Engineer: How does a small helical binder cover a surface of leucines, alanines and aromatic rings while also satisfying the polar side chains scattered among them? That is the problem posed by this site on a DUF1269 domain-containing protein from Streptomycetaceae.

The target sequence is: MGPVEFIVLAFPEEQLRVQAVEAVMGLRKTGVVRLIDGLVTTKTASGEVLAAEFDEFVELRGLLAGRDVARLIGPEDVREAAELLDRGSCALLLVVEHVWAQDAAVAVRAAGGRIVGSVRIPAERVEVVG

The starting minibinder, 73 residues long, is: GISEERRRLLEERLRILEEQEEKLLELQKEFKEEFKKSGSVSEEDVVSVFSSFTIRFIFLEFSMVRVKEELSQ

Modelled complex:
């Protein structure tokens, strides 16, 4: 029941999409976030916008096995993210729960960190469908 | 295939990235402990800090995935 955040991360080439999704699977090492929903959107060289859910990546299907999650990222989110993308690039769209944050809070200035495209979603607006 | 020299450079880069990941995770643990001692920080501040960690972690993992893929060629 921690805060839910919508994160958009852009990558400069569309062929990086599989590697970017694979990198997300490493989030389990942190122990502070839970991935609720995720997809990758691509803006092709011709300007076409494509979206793919994480479970559509054949290479990652065995790693994504588990219960269904509420689809919280919709067409409007994909369109908004695509407006930030150059042609020939891709973006990860992630909805994460900060499972650790509800227990305590620490005010520490982020050193060297830069957040791009982060938006928090109140937990009462998130429904996880099993 | 990659050259032997390129392979050695990538292997060294991977070691560096793995060390950086270990340090990032350790720093995260330190923030968790400091938070437990404080007791007066806001949920928003905690989220902001750990969002920054999450983003840095994703890019670090992304870098490692790319290096490992090139090494497998």
């Amino acid at each position: 029941m921690g805060p839910v955040e919508f994160i958009v991360l852009a990558f400069p080439e569309e062929q990086l999409r599989v590697q970017a999704v694979e990198a997300v699977m490493g989030l389990r090492k942190t122990g502070v976030v839970r991935l609720i929903d995720g997809l990758v959107t691509t803006k092709t060289a011709s300007g076409e916008v494509l979206a793919a859910e994480f479970d559509e990546f054949v290479e990652l299907r065995g790693l994504l096995a588990g219960r269904d999650v509420a689809r919280l990222i919709g067409p409007e989110d994909v369109r908004e993210a695509a407006e930030l993308l150059d042609r020939g690039s891709c973006a990860l769209l992630l909805v994460v729960e900060h499972v650790w944050a509800q227990d305590a809070a620490v005010a520490v200035r982020a050193a060297g960190g830069r957040i791009v495209g982060s938006v928090r979603i109140p937990a009462e607006r998130v429904e996880v469908v099993g | 295939g990659i050259s032997e020299e390129r392979r050695r450079l990538l292997e060294e880069r991977l070691r560096i990235l793995e060390e950086q990941e270990e340090k990032l995770l350790e720093l995260q643990k330190e923030f968790k402990e400091e938070f437990k001692k404080s007791g007066s920080v806001s949920e928003e501040d905690v989220v902001s800090v750990f969002s920054s960690f999450t983003i840095r972690f994703i890019f670090l993992e992304f870098s490692m995935v790319r290096v490992k893929e090139e090494l497998s060629q």

Analyst: The structures, and every verdict on whether binding rises, falls or holds, come from computation rather than measurement. The binder makes most of its contacts through helix 2, with some help from helix 1. Each mutant is built on the current lead and compared with it.

Engineer: Binder E69, on helix 2, hydrogen-bonds to target Q19. Is E69Q better, worse or a tie?

Analyst: Far worse, by prediction, with no reliable bound arrangement. Glutamine can still hydrogen-bond, so the lost charge may matter.

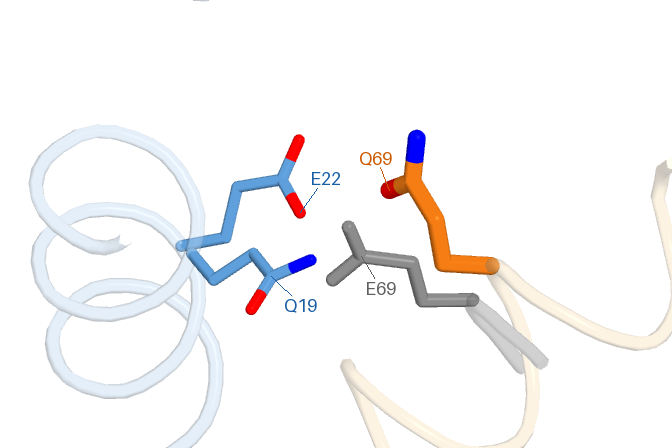
E69Q is shown with target Q19 and E22, with the old side chain gray, the new one orange and target residues blue. Dashes in these pictures mark polar contacts in a single prediction; only those that persist from model to model count as bonds in the text.

Engineer: Binder L25, on helix 1, grazes target K29 and T30, while E44, on helix 2, has no lasting contact. Does L25E+E44Y improve binding?

Analyst: No, predicted binding is much worse, and the binder's placement becomes uncertain. Neither replacement can be blamed individually.

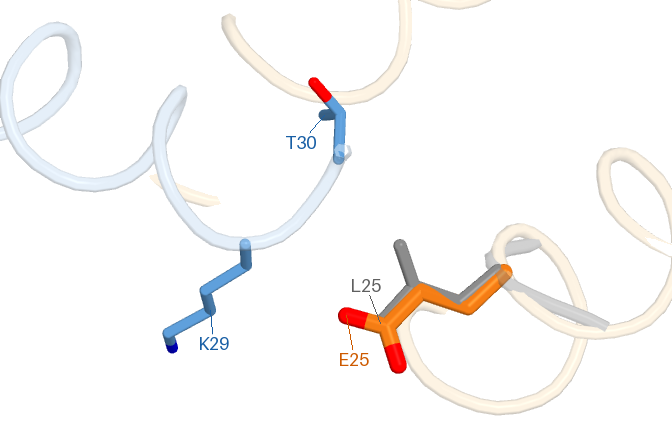
L25E is overlaid on the earlier pose, beside target K29 and T30.

Engineer: Binder E34, on helix 1, has no regular target partner. How would you characterise E34W?

Analyst: Severely impaired binding is expected, with no dependable complex. The contacts do not explain this.

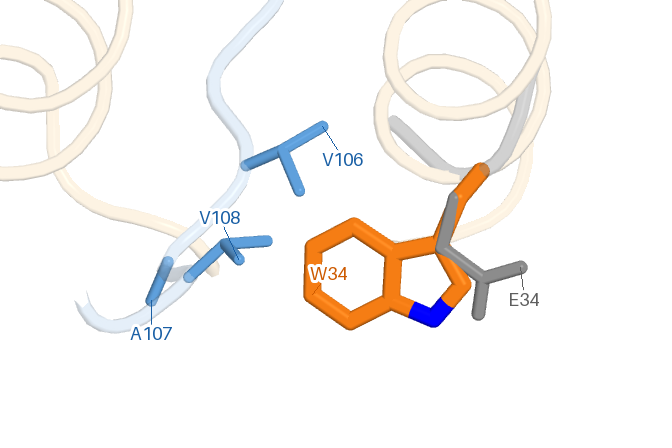
E34W is overlaid on the earlier pose, with target V106, A107 and V108.

Engineer: Binder S52, on helix 2, also lacks a consistent contact. Should I prioritize S52A?

Analyst: No, predicted binding falls sharply and no clear docking emerges. Polarity may matter here, but no lost contact accounts for it.

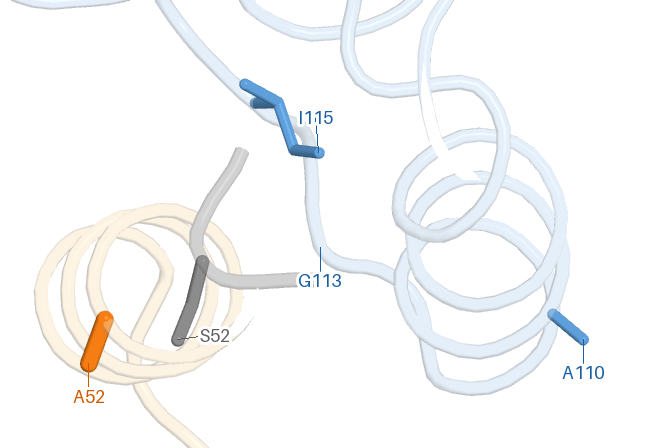
S52A is shown with target A110, G113 and I115.

Engineer: Like S52, neighbouring binder F53 has no stable hold on the target. Which tag fits S52D+F53L: better, worse or tie?

Analyst: Better in the predictions, so it becomes the current lead. Neither new residue touches the target consistently, leaving both the cause and the division of credit unclear.

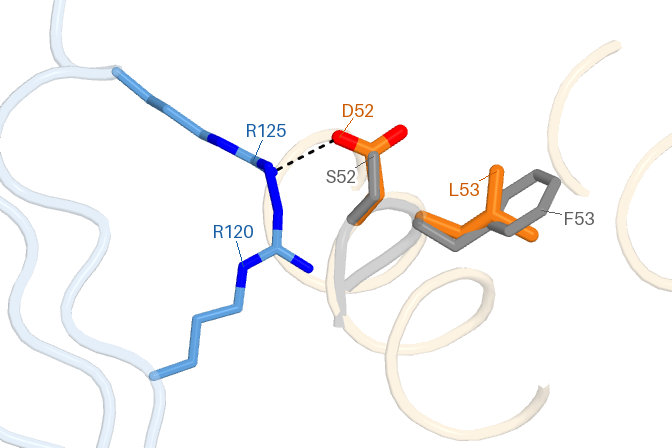
S52D+F53L is shown with target R120 and R125, with the old binder overlaid on the new pose.

Engineer: On binder helix 2, V47 rests against target P3 and H98, and I58 against target L9 and L27. Does V47L+I58F improve binding?

Analyst: Yes, modelled binding improves, and both replacements carry forward. L47 keeps target P3, while F58 nestles among target L9, F11, A20, A23, V24 and L92. The ring plausibly fills this hydrophobic pocket more completely, though its effect is not isolated. The binder also shifts, gaining a salt bridge from its K36 to target D103 and losing one from its E21 to target K29.

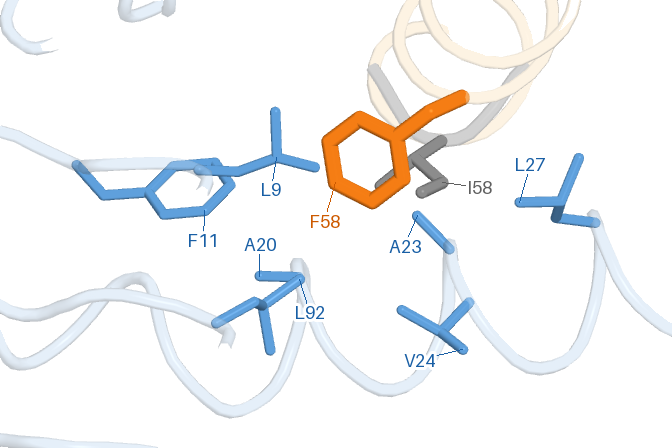
I58F is shown with target L9, F11, A20, A23, V24, L27 and L92.

Engineer: Binder L47 now touches target P3, and F59, also on helix 2, lies against target R125 and V126. What is the outcome of L47Y+F59Y?

Analyst: Impaired binding is predicted. Y47 reaches target P3 and E5, but Y59 has no lasting contact. Extra bulk at 47 or a hydroxyl at 59 could be responsible.

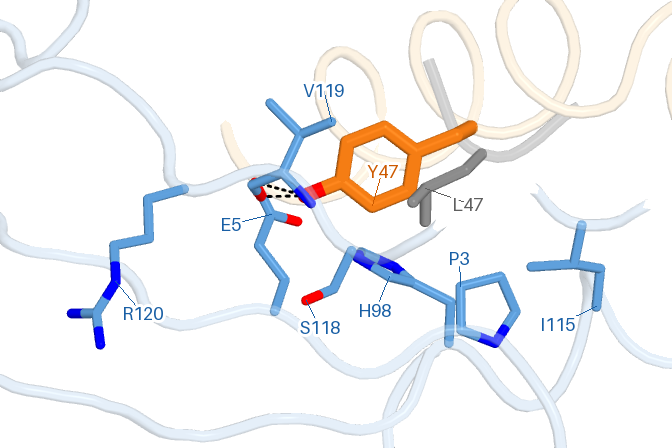
L47Y is shown with target residues including P3, E5 and H98.

Engineer: Binder L25 brushes target V32, and F62, on helix 2, contacts target F11, Q19, A20, A23 and V126. Does L25I+F62N deserve priority?

Analyst: No, computed binding drops steeply, without a trustworthy pose. Putting a small polar amide into a largely hydrophobic patch is the likely cost, although L25I may contribute.

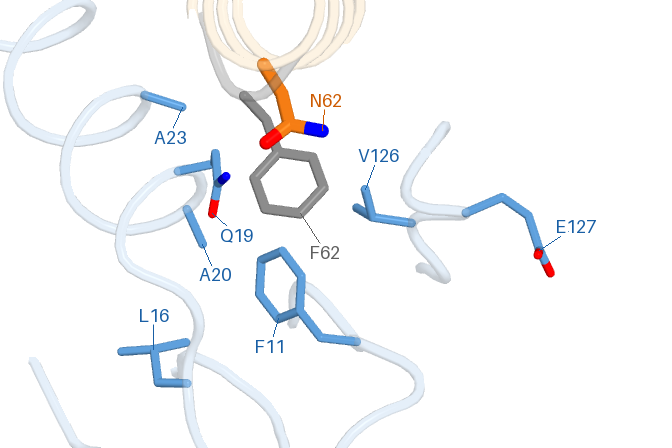
F62N is shown with target residues including F11, Q19, A20 and A23.

Engineer: Binder K32, on helix 1, leans on target W100. Is K32N better, worse or level?

Analyst: Far better, as modelled, and it becomes the current lead. N32 hydrogen-bonds to the backbone of target W100 and A104, so the short amide probably anchors the helix more precisely than flexible lysine. The binder repositions: its L25 meets target W100, its K36 meets target A107, and its E43 forms a salt bridge with target R109.

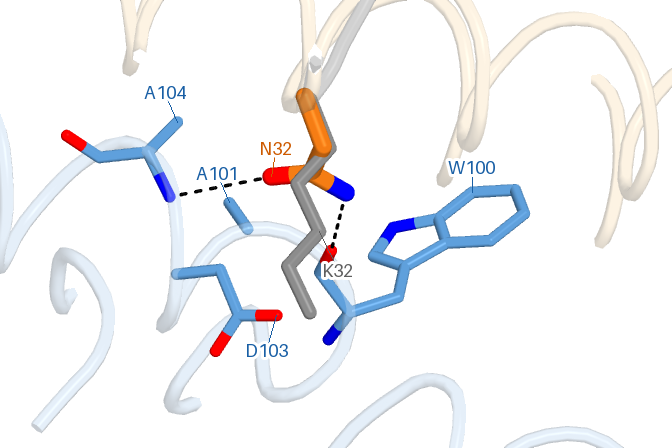
K32N is shown with target W100, A101, D103 and A104, with the old binder overlaid on the new pose.

Engineer: On binder helix 2, V46 touches target A104 and A105, and E61 touches target A23 and G26. Does V46I+E61I strengthen binding?

Analyst: No, it is predicted to be much weaker. I46 contacts target A104 and V108, and I61 adds target L27. Binder E43 loses its packing against target R109, and binder F62 against target L16, which may reflect a disturbed fit.

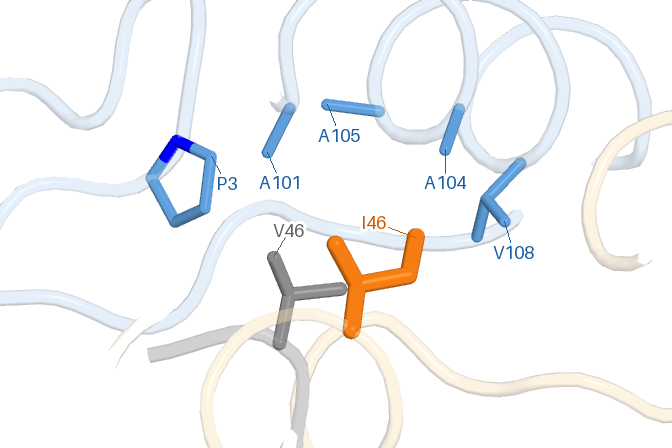
V46I is shown with target P3, A101, A104, A105 and V108.

Engineer: How does V46I fare alone, starting from the same valine against target A104 and A105?

Analyst: Predicted binding is essentially unchanged, so the current lead stays. Isoleucine trades target A105 for V108, apparently an even exchange.

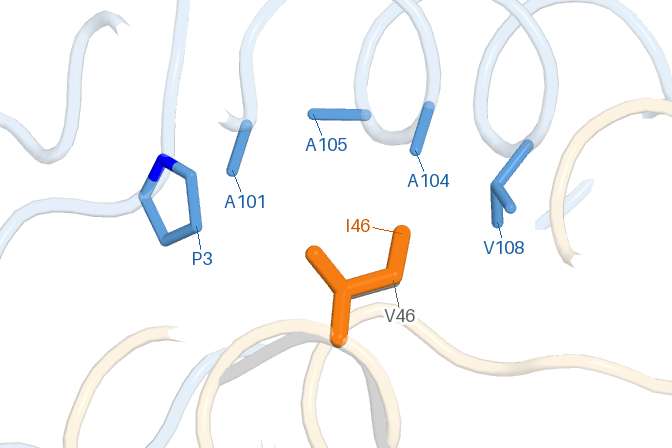
V46I is shown with target A104, A105 and V108, with the old binder overlaid on the new pose.

Engineer: Should I prioritize E61I alone, replacing the glutamate beside target A23 and G26?

Analyst: There is no particular reason to, since expected binding is about the same. I61 gains target L27 while binder F58 loses it, perhaps cancelling any benefit. Two separately tolerated replacements can thus be costly together.

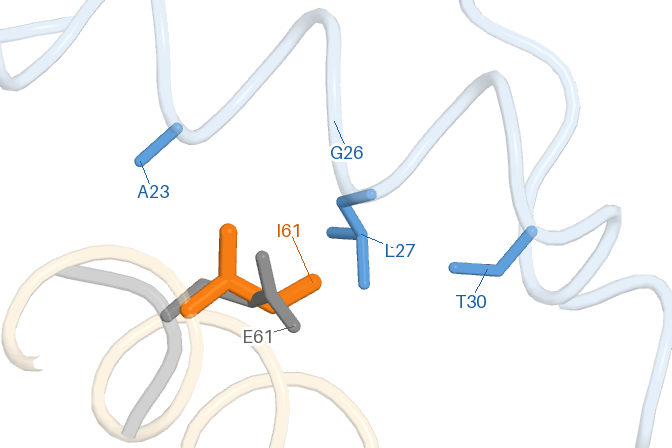
E61I is shown with target A23, G26, L27 and T30.

Engineer: Binder S63, on helix 2, has no persistent target contact. How would you tag S63D?

Analyst: A predicted tie, and it is not kept. Aspartate finds no partner either, which probably explains the indifference.

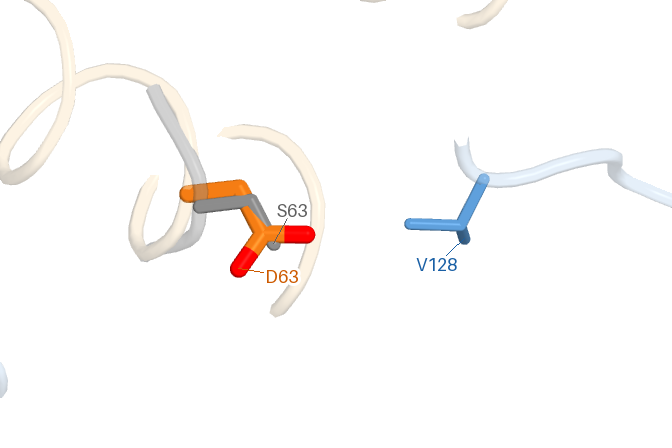
S63D is shown with target V128.

Engineer: Binder K36, on helix 1, sits against target A107. Does K36M help?

Analyst: No, modelled binding worsens. Methionine lies against target D103 instead, where a neutral chain may be less suitable than a positive one.

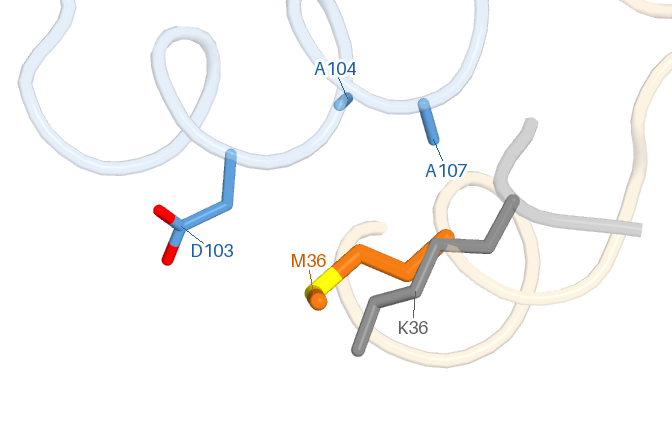
K36M is shown with target D103, A104 and A107.

Engineer: Binder Q28, on helix 1, rests on target W100. How would you describe the outcome of Q28G?

Analyst: Weaker binding is predicted. Glycine only skims that tryptophan, so it probably sacrifices useful packing and may also loosen the helix.

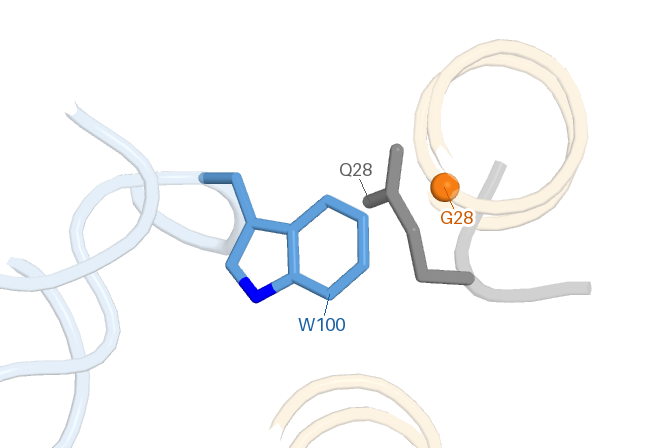
Q28G is shown with target W100.

Engineer: Binder K36 meets target A107, while F57, on helix 2, contacts target L27, T30, V32 and W100. Is K36T+F57L worth prioritizing?

Analyst: No, expected binding falls. T36 only grazes the target, L57 loses target W100, and in the shifted pose binder T54 loses its hydrogen bonds to target H98 and W100. Either smaller side chain could be the cause.

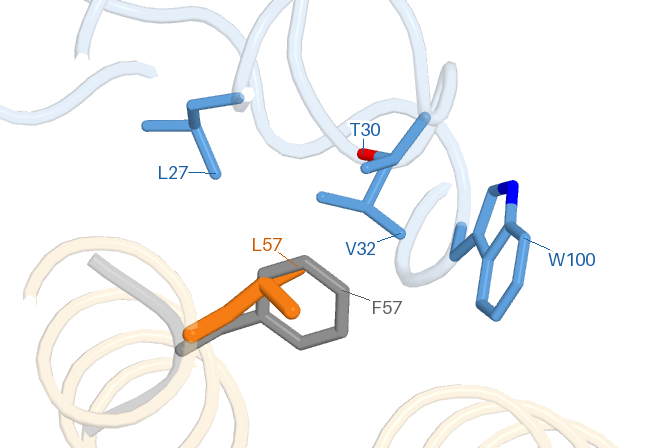
F57L is shown with target L27, T30, V32 and W100.

Engineer: Binder E61 touches target A23 and G26, and S63 has no regular partner. Is E61I+S63D better, worse or a tie?

Analyst: A computed tie, like each replacement alone, so the current lead stands. D63 stays unengaged, and I61 again seems merely to take over target L27 from binder F58.

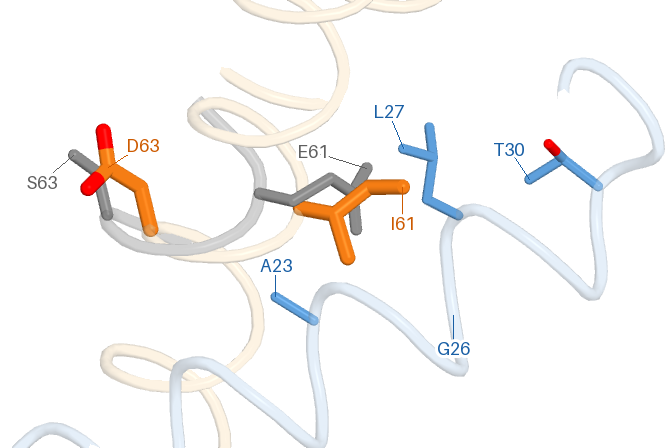
E61I+S63D is shown with target A23, G26, L27 and T30.

Engineer: On binder helix 2, R66 touches target Q19, and E69 hydrogen-bonds to it while sitting near the like charge of target E22. Does R66M+E69K improve binding?

Analyst: No, predicted binding is far worse. M66 contacts target L16 and Q19, and K69 touches Q19 without the hydrogen bond. The binder moves, and its N32 loses the bond to target A104. Together with E69Q, this suggests that glutamate is useful despite the nearby negative charge, though R66M may share the blame.

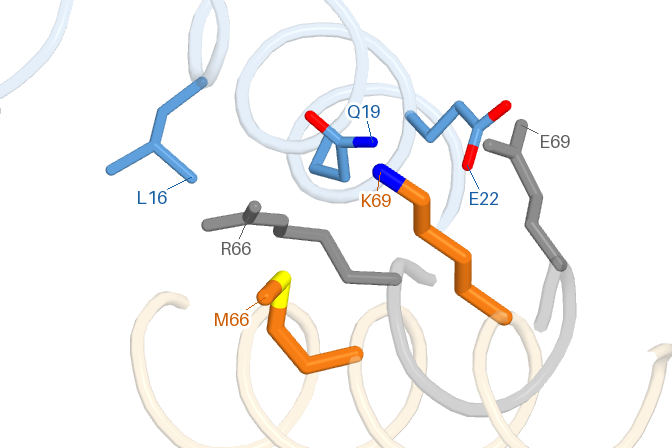
R66M+E69K is shown with target L16, Q19 and E22.

Engineer: Which design comes out best overall?

Analyst: The one carrying K32N+V47L+S52D+F53L+I58F. It is predicted to bind far better than the start, and its interface is modelled with confidence.

Its sequence is: GISEERRRLLEERLRILEEQEEKLLELQKEFNEEFKKSGSVSEEDVLSVFSDLTIRFFFLEFSMVRVKEELSQ

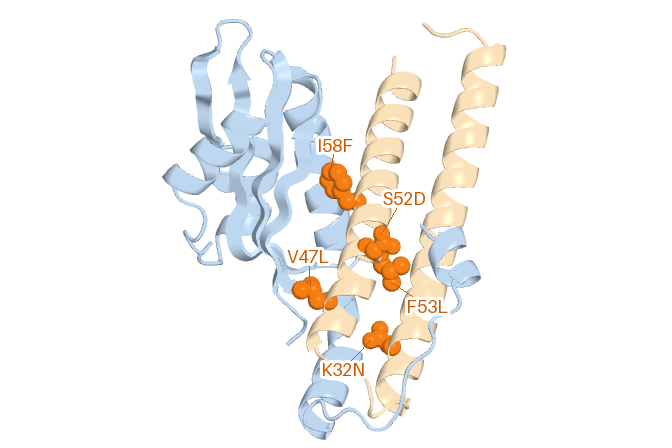
The whole final complex shows the target in pale blue and the binder in pale orange, with side chains that differ from the start as orange spheres.

Engineer: What does this target want from a binder?

Analyst: The predictions favor an aromatic centre with polar anchors on either side. Binder F58 and F62 cover the hydrophobic patch around target F11, A20 and A23, while binder F57 spans target L27 and W100, although the evidence for each ring comes from paired replacements.

The clearest single gain is a short amide at binder position 32, bonding to the backbone of target W100 and A104. Nearby, the predictions favor keeping binder Q28 and K36. The modelled interface also pairs binder E43 with target R109, binder T54 with target H98 and W100, and binder E69 with target Q19.

On the binder, they disfavor glycine at 28, methionine at 36 and giving up glutamate at 69, and they suggest caution about shrinking the central rings. Binder positions 46, 61 and 63 tolerate the single replacements tried, but isoleucines at both 46 and 61 are best avoided. Even positions without steady contacts need checking, as the predicted losses for E34W and S52A show.